# Side-chain changes in a nanobody against Caenorhabditis NatE

The site on NatE, an N-terminal methionine Nα-acetyltransferase from Caenorhabditis, posed a problem of mixed chemistry. Acidic and basic side chains lay among aromatic and aliphatic ones, so a binder had to cover nonpolar surface while accommodating charges of both signs. All structures and binding outcomes here came from computation, and none from experiment.

Target sequence, possibly a single domain: MFADLTQIDDFNIGKVKTLNQGIFPVSYSPTFYQECMDNDLCQTIIQHGEAVAIVCLKPEIVGCAKVMYVRSLGVSPLLRESGIGSRLLHFVEMKTREYKLDKIMLHVQVSNQIAIDFYQRRGFVLVETVKNYYRRCLPADAHLMIRRLQ

Starting nanobody (VHH): QVQLQESGGGLVQAGGSLRLSCAASGRTFGLDAMGWFRQAPGKEREFVAAISLSRGITKYVDSVKGRFTISRDNSKNTVYLEMNSLKPEDTAVYYCGARLHFYYDETSEEGYDYWGQGTQVTVSS

Structure prediction before any mutation:
């Protein structure tokens, strides 16, 4: 049984930074981590003294629609296929409903077929490919994916 | 595409105050932060201040801390820079920048995806 989701705080932020450096193609700024601390929309899982998962959300307005945007969602490569990714997405669904929103939106690097497959199997659809979304990594393009909650 | 429009620049005496505005329009979805840079004649563009659009977290260059205040409106499509106790060395073109995400260093030009045309601030003795 894996540990429960917990908020990001002064005691675990360093572990979260270490995880993110190992799993994401981009480097998050200090302000990103300040936004994540003591924030009920940002959670991690600490297992055996290490961060193994992260999820960070923000509500967003797109035209006339209100959505939950997934700023970050990741699992340690060593624990893929363990159900942690599905636990993170369940958290996203619960928070999306709590905020009275009916859509979840995210970007994923076009080369990240594992993540694309993960989201597609869980009801996300690709709606747009954004050129040069990632300015400091290759491939630079991202897919915008959306899921409607039922 | 995001378009940024600065306003509020002008000529002011030392010790005076100005308020700059930057309005973002277009596809503003996904913007995480906005900020101000400035460029004096013959100098490189330097970071002044930034604010996160979700939680309002601010950062300032040391030379303006305590004198300048960055803020945002409730829509988070407009940010303001209130500049008090202005000095002749604050004279510069002030540029508004917007960040699509919190990737990269917020104090570097390279961390900003969109830029305005700039507004001149001149502080006379």
């Amino acid at each position: 049984m894996f540990a429960d989701l917990t908020q990001i705080d002064d005691f675990n932020i360093g572990k979260v930074k270490t995880l993110n450096q190992g799993i994401f193609p981009v480097s998050y700024s200090p302000t990103f981590y300040q936004e994540c601390m003591d924030n009920d929309l940002c959670q991690t899982i600490i297992q055996h003294g290490e961060a193994v998962a992260i999820v960070c959300l923000k509500p967003e307005i797109v035209g006339c629609a209100k959505v939950m945007y997934v700023r970050s969602l990741g699992v340690s490569p060593l624990l893929r296929e363990s159900g942690i990714g599905s636990r993170l997405l369940h958290f996203v669904e619960m928070k999306t409903r709590e905020y009275k929103l009916d859509k979840i939106m995210l970007h994923v690097q076009v080369s990240n077929q594992i993540a694309i497959d993960f989201y597609q199997r869980r009801g996300f659809v690709l709606v747009e490919t954004v050129k040069n979304y990632y300015r400091r990594c290759l491939p630079a393009d991202a897919h915008l994916m959306i899921r409607r909650l039922q | 595409q995001v378009q940024l429009q600065e306003s509020g620049g002008g000529l002011v005496q030392a010790g005076g105050s100005l308020r700059l505005s930057c309005a973002a329009s277009g596809r503003t979805f996904g913007l995480d932060a906005m900020g101000w840079f400035r460029q004096a004649p013959g100098k490189e563009r330097e970071f002044v201040a930034a604010i996160s659009l979700s939680r309002g977290i601010t950062k300032y260059v040391d030379s303006v801390k305590g004198r300048f205040t960055i803020s945002r409106d409730n829509s988070k499509n407009t940010v303001y820079l209130e500049m008090n106790s202005l000095k002749p060395e604050d004279t510069a073109v002030y540029y508004c920048g917007a960040r699509l995400h919190f990737y990269y260093d917020e104090t570097s030009e390279e961390g900003y995806d969109y830029w305005g045309q700039g507004t001149q601030v001149t502080v006379s003795s």

Residues are numbered sequentially along each chain, not by an antibody scheme. Every change was made in the binder, on the best design so far, and was judged against that design.

## E to Y at position 106

With E to Y at position 106, predicted binding weakened sharply. This CDR3 glutamate had hydrogen-bonded to target T31, whereas the mutant could not be placed on the target with confidence. The ring may have been a poor substitute for a carboxylate, but the uncertain model left the cause open. E106 was kept.

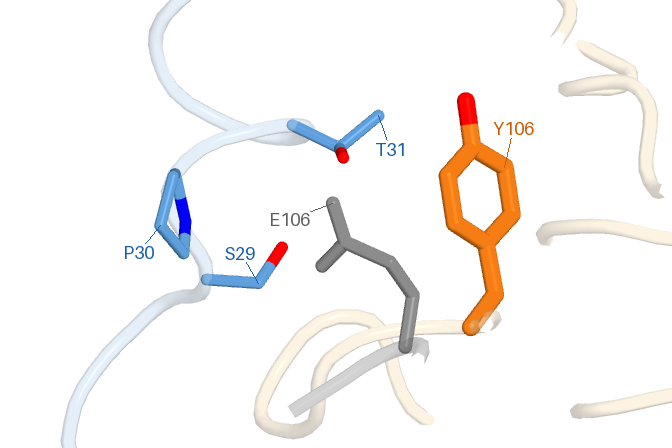
E to Y at position 106 near target S29, P30 and T31, with the old side chain gray, the new one orange and target residues blue. Throughout, dashed lines are the polar contacts of just the one model drawn; only those that persist from model to model count as bonds in the text.

## S to F at position 54

Applied to the best design so far, S to F at position 54 favored predicted binding. The CDR2 serine had only grazed target E35, but phenylalanine lay against target E35, K58 and R71. The ring probably filled space beside the nonpolar stems of these charged residues. Although binder D32 lost its salt bridge to target K58, the change was carried forward.

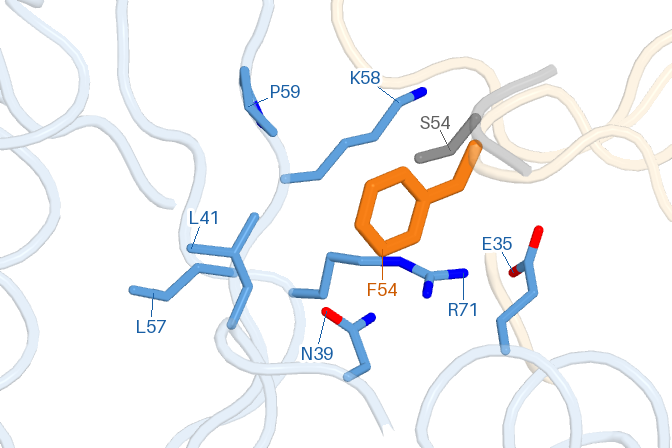
S to F at position 54, with target E35, K58 and R71.

## H to Y at position 101

With H to Y at position 101 in place, the target was predicted to be engaged about as well as before. Both rings rested on target Y133 and Y134 from CDR3, though only histidine hydrogen-bonded to the Y133 backbone. Ring contact appeared to be sufficient. H101 stayed.

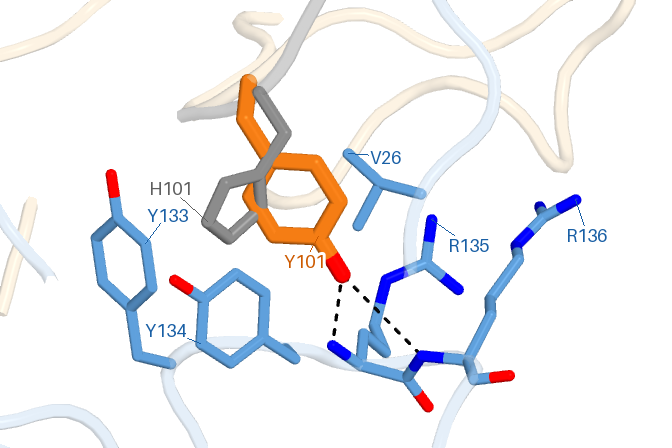
H to Y at position 101, with target Y133 and Y134.

## D to L at position 32

In this binder, D to L at position 32 greatly reduced predicted binding. The CDR1 aspartate had formed a salt bridge with target R71, while sitting close to the like charge of target E35. Leucine still touched R71 but could not pair with its charge, a loss that apparently outweighed any relief from repulsion. D32 was retained.

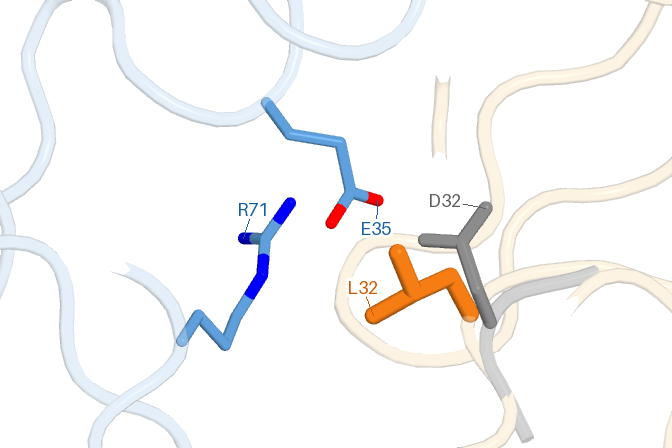
D to L at position 32, with target E35 and R71.

## L to I at position 100

L to I at position 100 was about neutral for predicted binding. Both isomers contacted target Y133 from CDR3, suggesting that the position of the branch mattered little. Leucine remained.

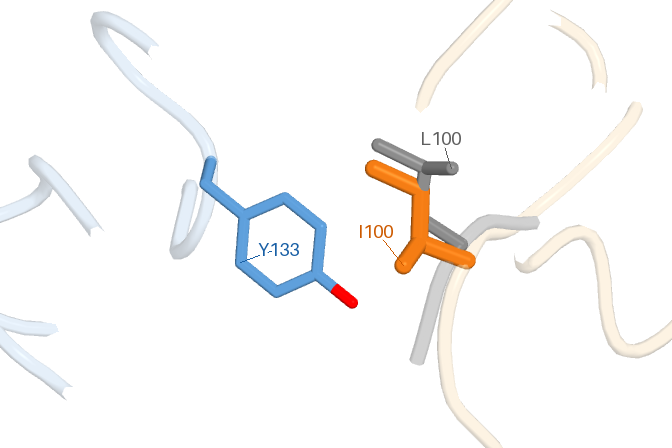
L to I at position 100, beside target Y133.

## R to T at position 55

With R to T at position 55, modelled binding held steady. The CDR2 arginine had hydrogen-bonded to the backbone of target E35 and M37 and lain against E35 and N39, while its own backbone also bonded to E35. Threonine kept a hydrogen bond and side-chain contact with E35, so positive charge seemed dispensable. The change was not adopted.

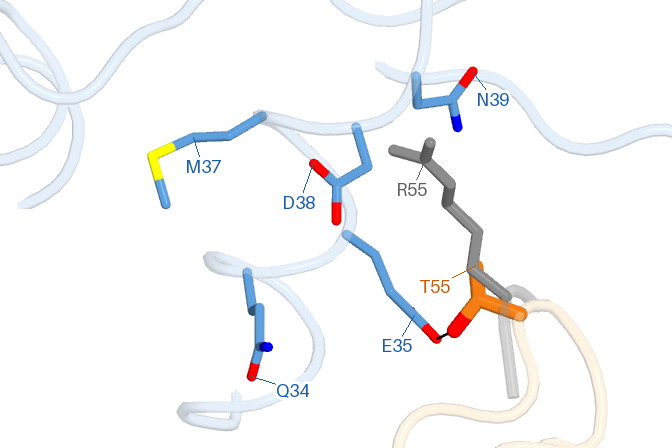
R to T at position 55, with target E35, M37 and N39.

## Y to F at position 104

Applied to the best design so far, Y to F at position 104 was essentially binding-neutral in the prediction. Either CDR3 ring lay against target R136, a common pairing of aromatic and arginine side chains, and the hydroxyl seemed to add little. Y104 was kept.

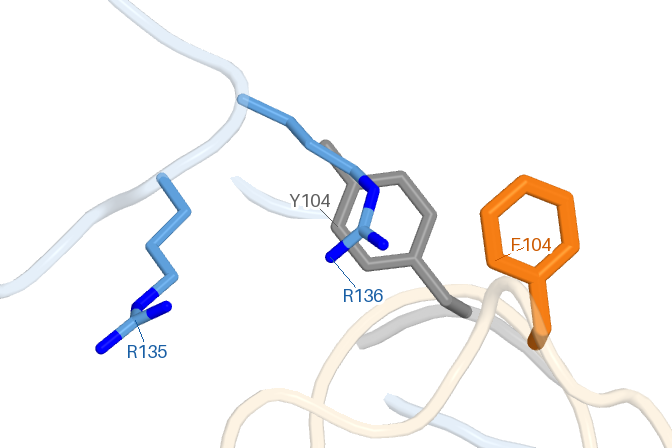
Y to F at position 104, beside target R135 and R136.

## R to P at position 55

With R to P at position 55 in place, predicted engagement of the target was far worse, and no reliable bound arrangement emerged. Proline lacks an amide hydrogen and restricts the backbone, so it may have disrupted the CDR2 conformation that bonded to target E35. The mutant was discarded.

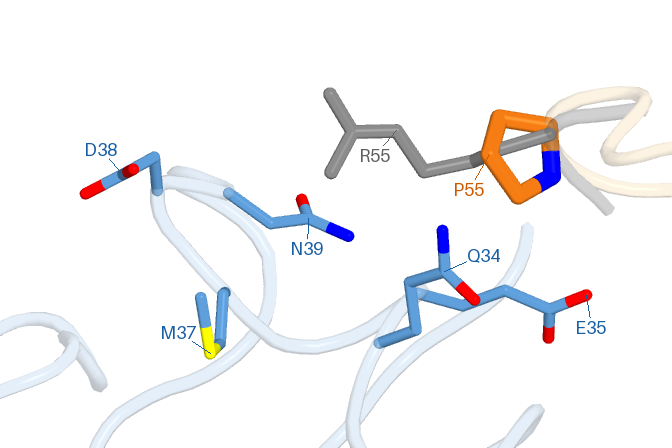
R to P at position 55, near target E35, M37 and N39.

## I to H at position 57

In this binder, I to H at position 57 did not appreciably alter predicted binding. Both CDR2 residues covered target T31, Q34 and E35, and the histidine mutant added a backbone hydrogen bond to E35 without evident benefit. This helical surface seemed to accept either polar or nonpolar cover. I57 remained.

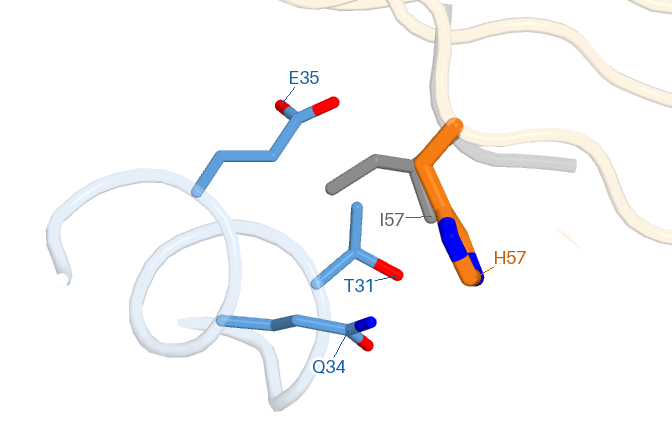
I to H at position 57, with target T31, Q34 and E35.

## F to L at position 102

F to L at position 102 was favorable for predicted binding and was carried forward. The CDR3 phenylalanine had touched target Y28, F32 and R71. Leucine touched target T31 and F32 and preserved the backbone hydrogen bonds to S29. Meanwhile, binder Y104 gained a backbone pairing with target S27, and binder D32 regained its salt bridge to target K58. The smaller side chain may have let the loop settle more closely.

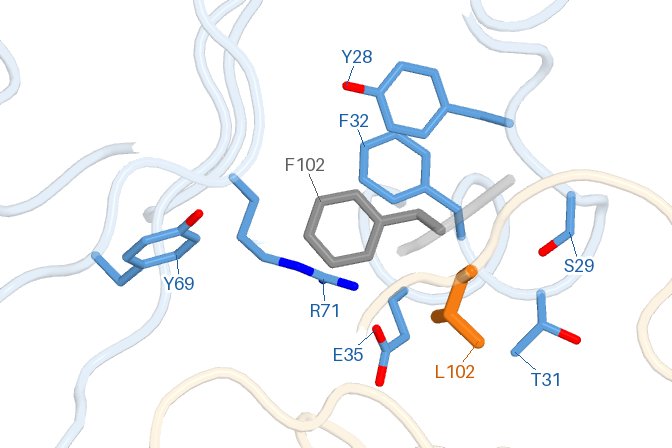
F to L at position 102, with target Y28, S29, T31, F32 and R71.

## E to K at position 106

With E to K at position 106, predicted binding fell steeply. Glutamate had by then been hydrogen-bonding to target S29 and T31, including the T31 backbone, whereas lysine made no lasting contact. Hydroxyls and an exposed amide at the start of a helix suit a carboxylate acceptor, a role that lysine cannot fill. E106 was again retained.

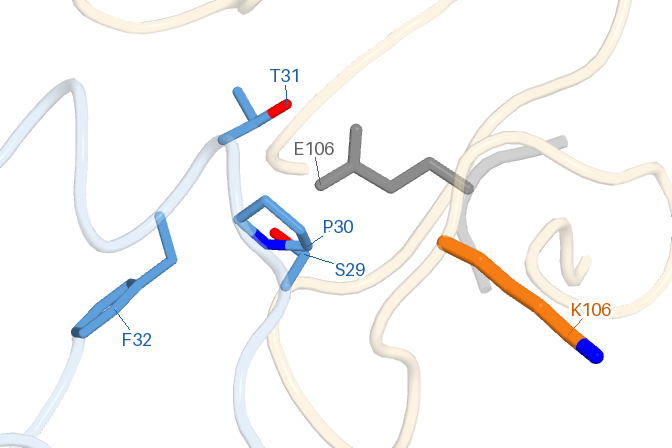
E to K at position 106, near target S29 and T31.

## R to Y at position 27, R to Q at position 55 and E to T at position 106

Applied together, R to Y at position 27, R to Q at position 55 and E to T at position 106 disfavored predicted binding. In CDR1, Y27 traded a salt bridge with target E128 for contact with target M105 and L144. Binder Q55 stayed against target E35 but lost arginine's bonds to the E35 and M37 backbone. Binder T106 touched target T31 without glutamate's hydrogen bonds. No single change could be blamed, and none was kept.

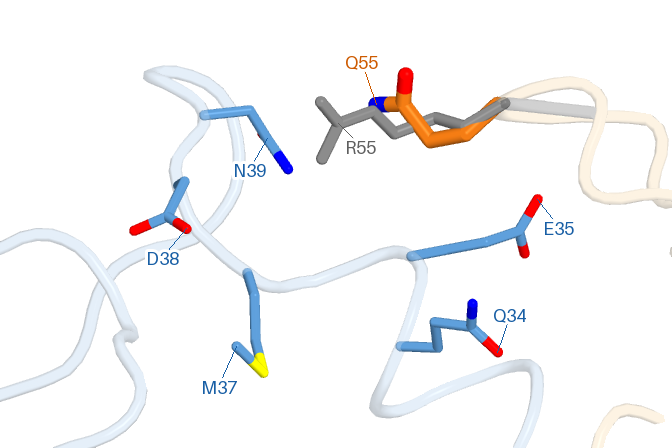
R to Q at position 55, with target E35, M37 and N39.

## I to Y at position 57, H to L at position 101 and E to W at position 106

With I to Y at position 57, H to L at position 101 and E to W at position 106 in place, the target was predicted to be engaged far less well. Binder Y57 kept contact with target Q34 and E35 but not T31, and binder L101 lay on target Y133 and Y134. Binder W106 hydrogen-bonded to target T31 but no longer to S29. The result agreed with the other replacements of E106, although the changes were not separated. All three were dropped.

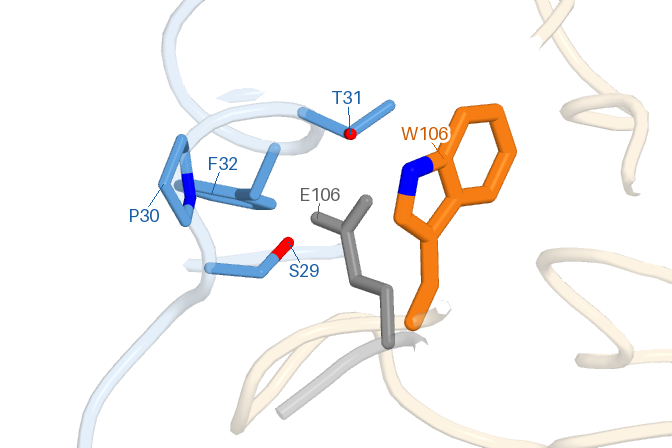
E to W at position 106, with target S29 and T31.

## F to Y at position 29, R to M at position 99 and L to W at position 100

In this binder, F to Y at position 29, R to M at position 99 and L to W at position 100 jointly boosted predicted binding. The CDR1 ring at position 29 stayed on target E60 and M105 but moved from V62, Y69, H107 and L144 toward A65 and V67. Neither residue at position 99 of CDR3 held a stable target contact, and tryptophan touched target Y133 as leucine had. This mutant did not reveal which change helped, and all three were carried forward.

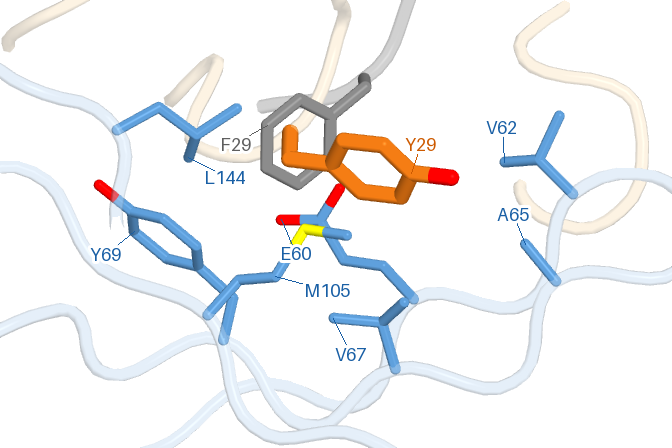
F to Y at position 29, with target E60, V62, A65, V67 and M105.

## W to L at position 100

W to L at position 100 was favorable for predicted binding, and this reversal was kept. Both residues contacted target Y133, so their own contacts did not explain the difference. Elsewhere, binder H101 gained a hydrogen bond to target Y133, and framework N77 gained one to the backbone of target I61. Tryptophan's bulk may have hindered this seating, implying that the preceding gain came from position 29, position 99 or both.

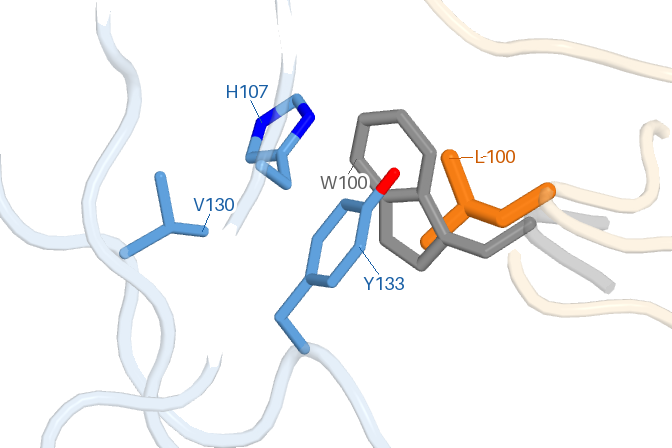
W to L at position 100, with target H107, V130 and Y133.

## H to D at position 101

With H to D at position 101, modelled binding weakened greatly. Histidine had both rested on and hydrogen-bonded to target Y133, which aspartate scarcely reached. Since tyrosine had been tolerated here, a short, charged group was probably poor cover for the target's aromatic ring. H101 was retained.

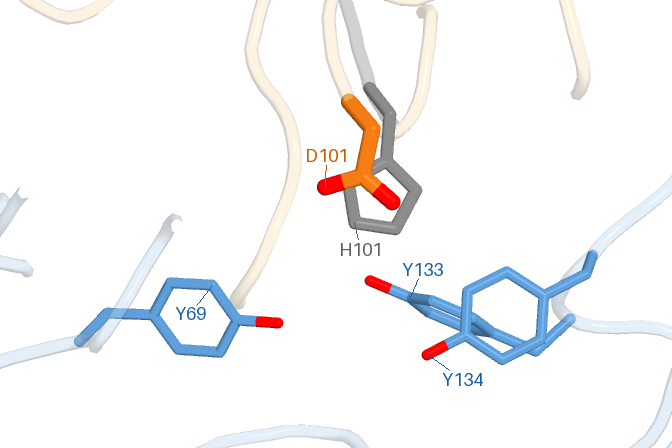
H to D at position 101, near target Y133 and Y134.

## Y to F at position 29

Applied to the best design so far, Y to F at position 29 disfavored predicted binding. Both rings touched target V62, M105, H107 and L144, and the hydroxyl had no identified partner. The mutant did lose the bond from binder N77 to target I61, so the effect may have been indirect. This reversal isolated a benefit of Y29, which was kept.

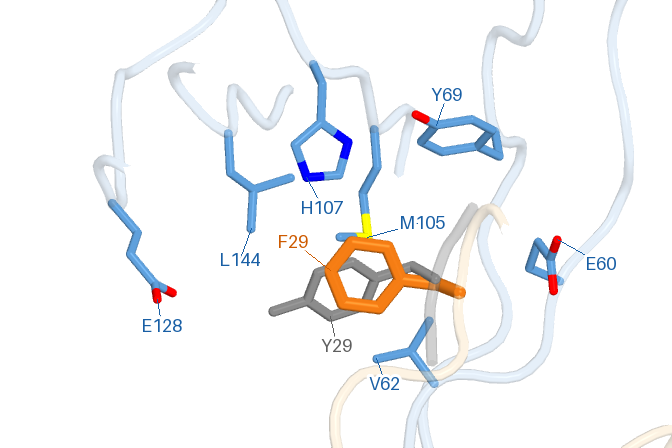
Y to F at position 29, with target V62, M105, H107 and L144.

## R to G at position 55

With R to G at position 55 in place, predicted engagement was worse than for the best design so far. Glycine preserved its backbone bond to target E35 but lost the side-chain contact with E35 and the bonds to the E35 and M37 backbone. Threonine's earlier tolerance suggested that a modest side chain against E35 sufficed, while glycine may also have loosened the loop. R55 stayed.

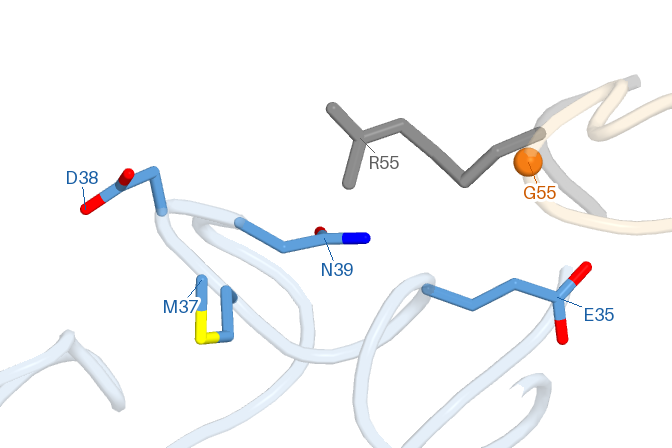
R to G at position 55, with target E35 and M37.

## The final design and what the predictions favored

The best design overall was predicted to bind far better than the start, with a confidently modelled interface. It carried F to Y at position 29, S to F at position 54, R to M at position 99 and F to L at position 102. The change at position 99 was never tested alone.

Final sequence: QVQLQESGGGLVQAGGSLRLSCAASGRTYGLDAMGWFRQAPGKEREFVAAISLFRGITKYVDSVKGRFTISRDNSKNTVYLEMNSLKPEDTAVYYCGAMLHLYYDETSEEGYDYWGQGTQVTVSS

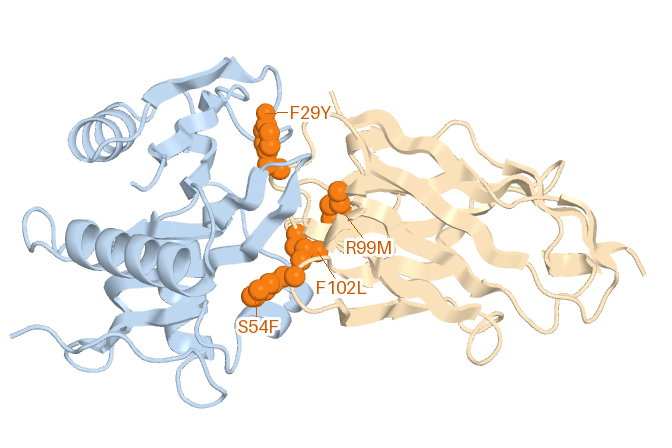
The whole final complex, with the target pale blue, the binder pale orange and side chains differing from the start shown as orange spheres.

The predictions favored carboxylates at two binder positions: 32, opposite target R71, and 106, beside target S29 and T31. They favored tyrosine at binder position 29, on the target's V62, M105, H107 and L144 patch, and phenylalanine at 54, against target E35 and K58. In CDR3, they preferred leucine at 102 against target F32, a medium aliphatic residue at 100 and a ring at 101, the last two facing target Y133.

Binder position 55 accepted arginine or threonine against target E35, and positions 57 and 104 tolerated the single substitutions tried. The modelled salt bridges from binder R27, E110 and D113 to target E128, R136 and R135, respectively, were present in the final complex but were not tested individually. The predictions argued against replacing either favored carboxylate, and against tryptophan at 100, aspartate at 101, and proline or glycine at 55.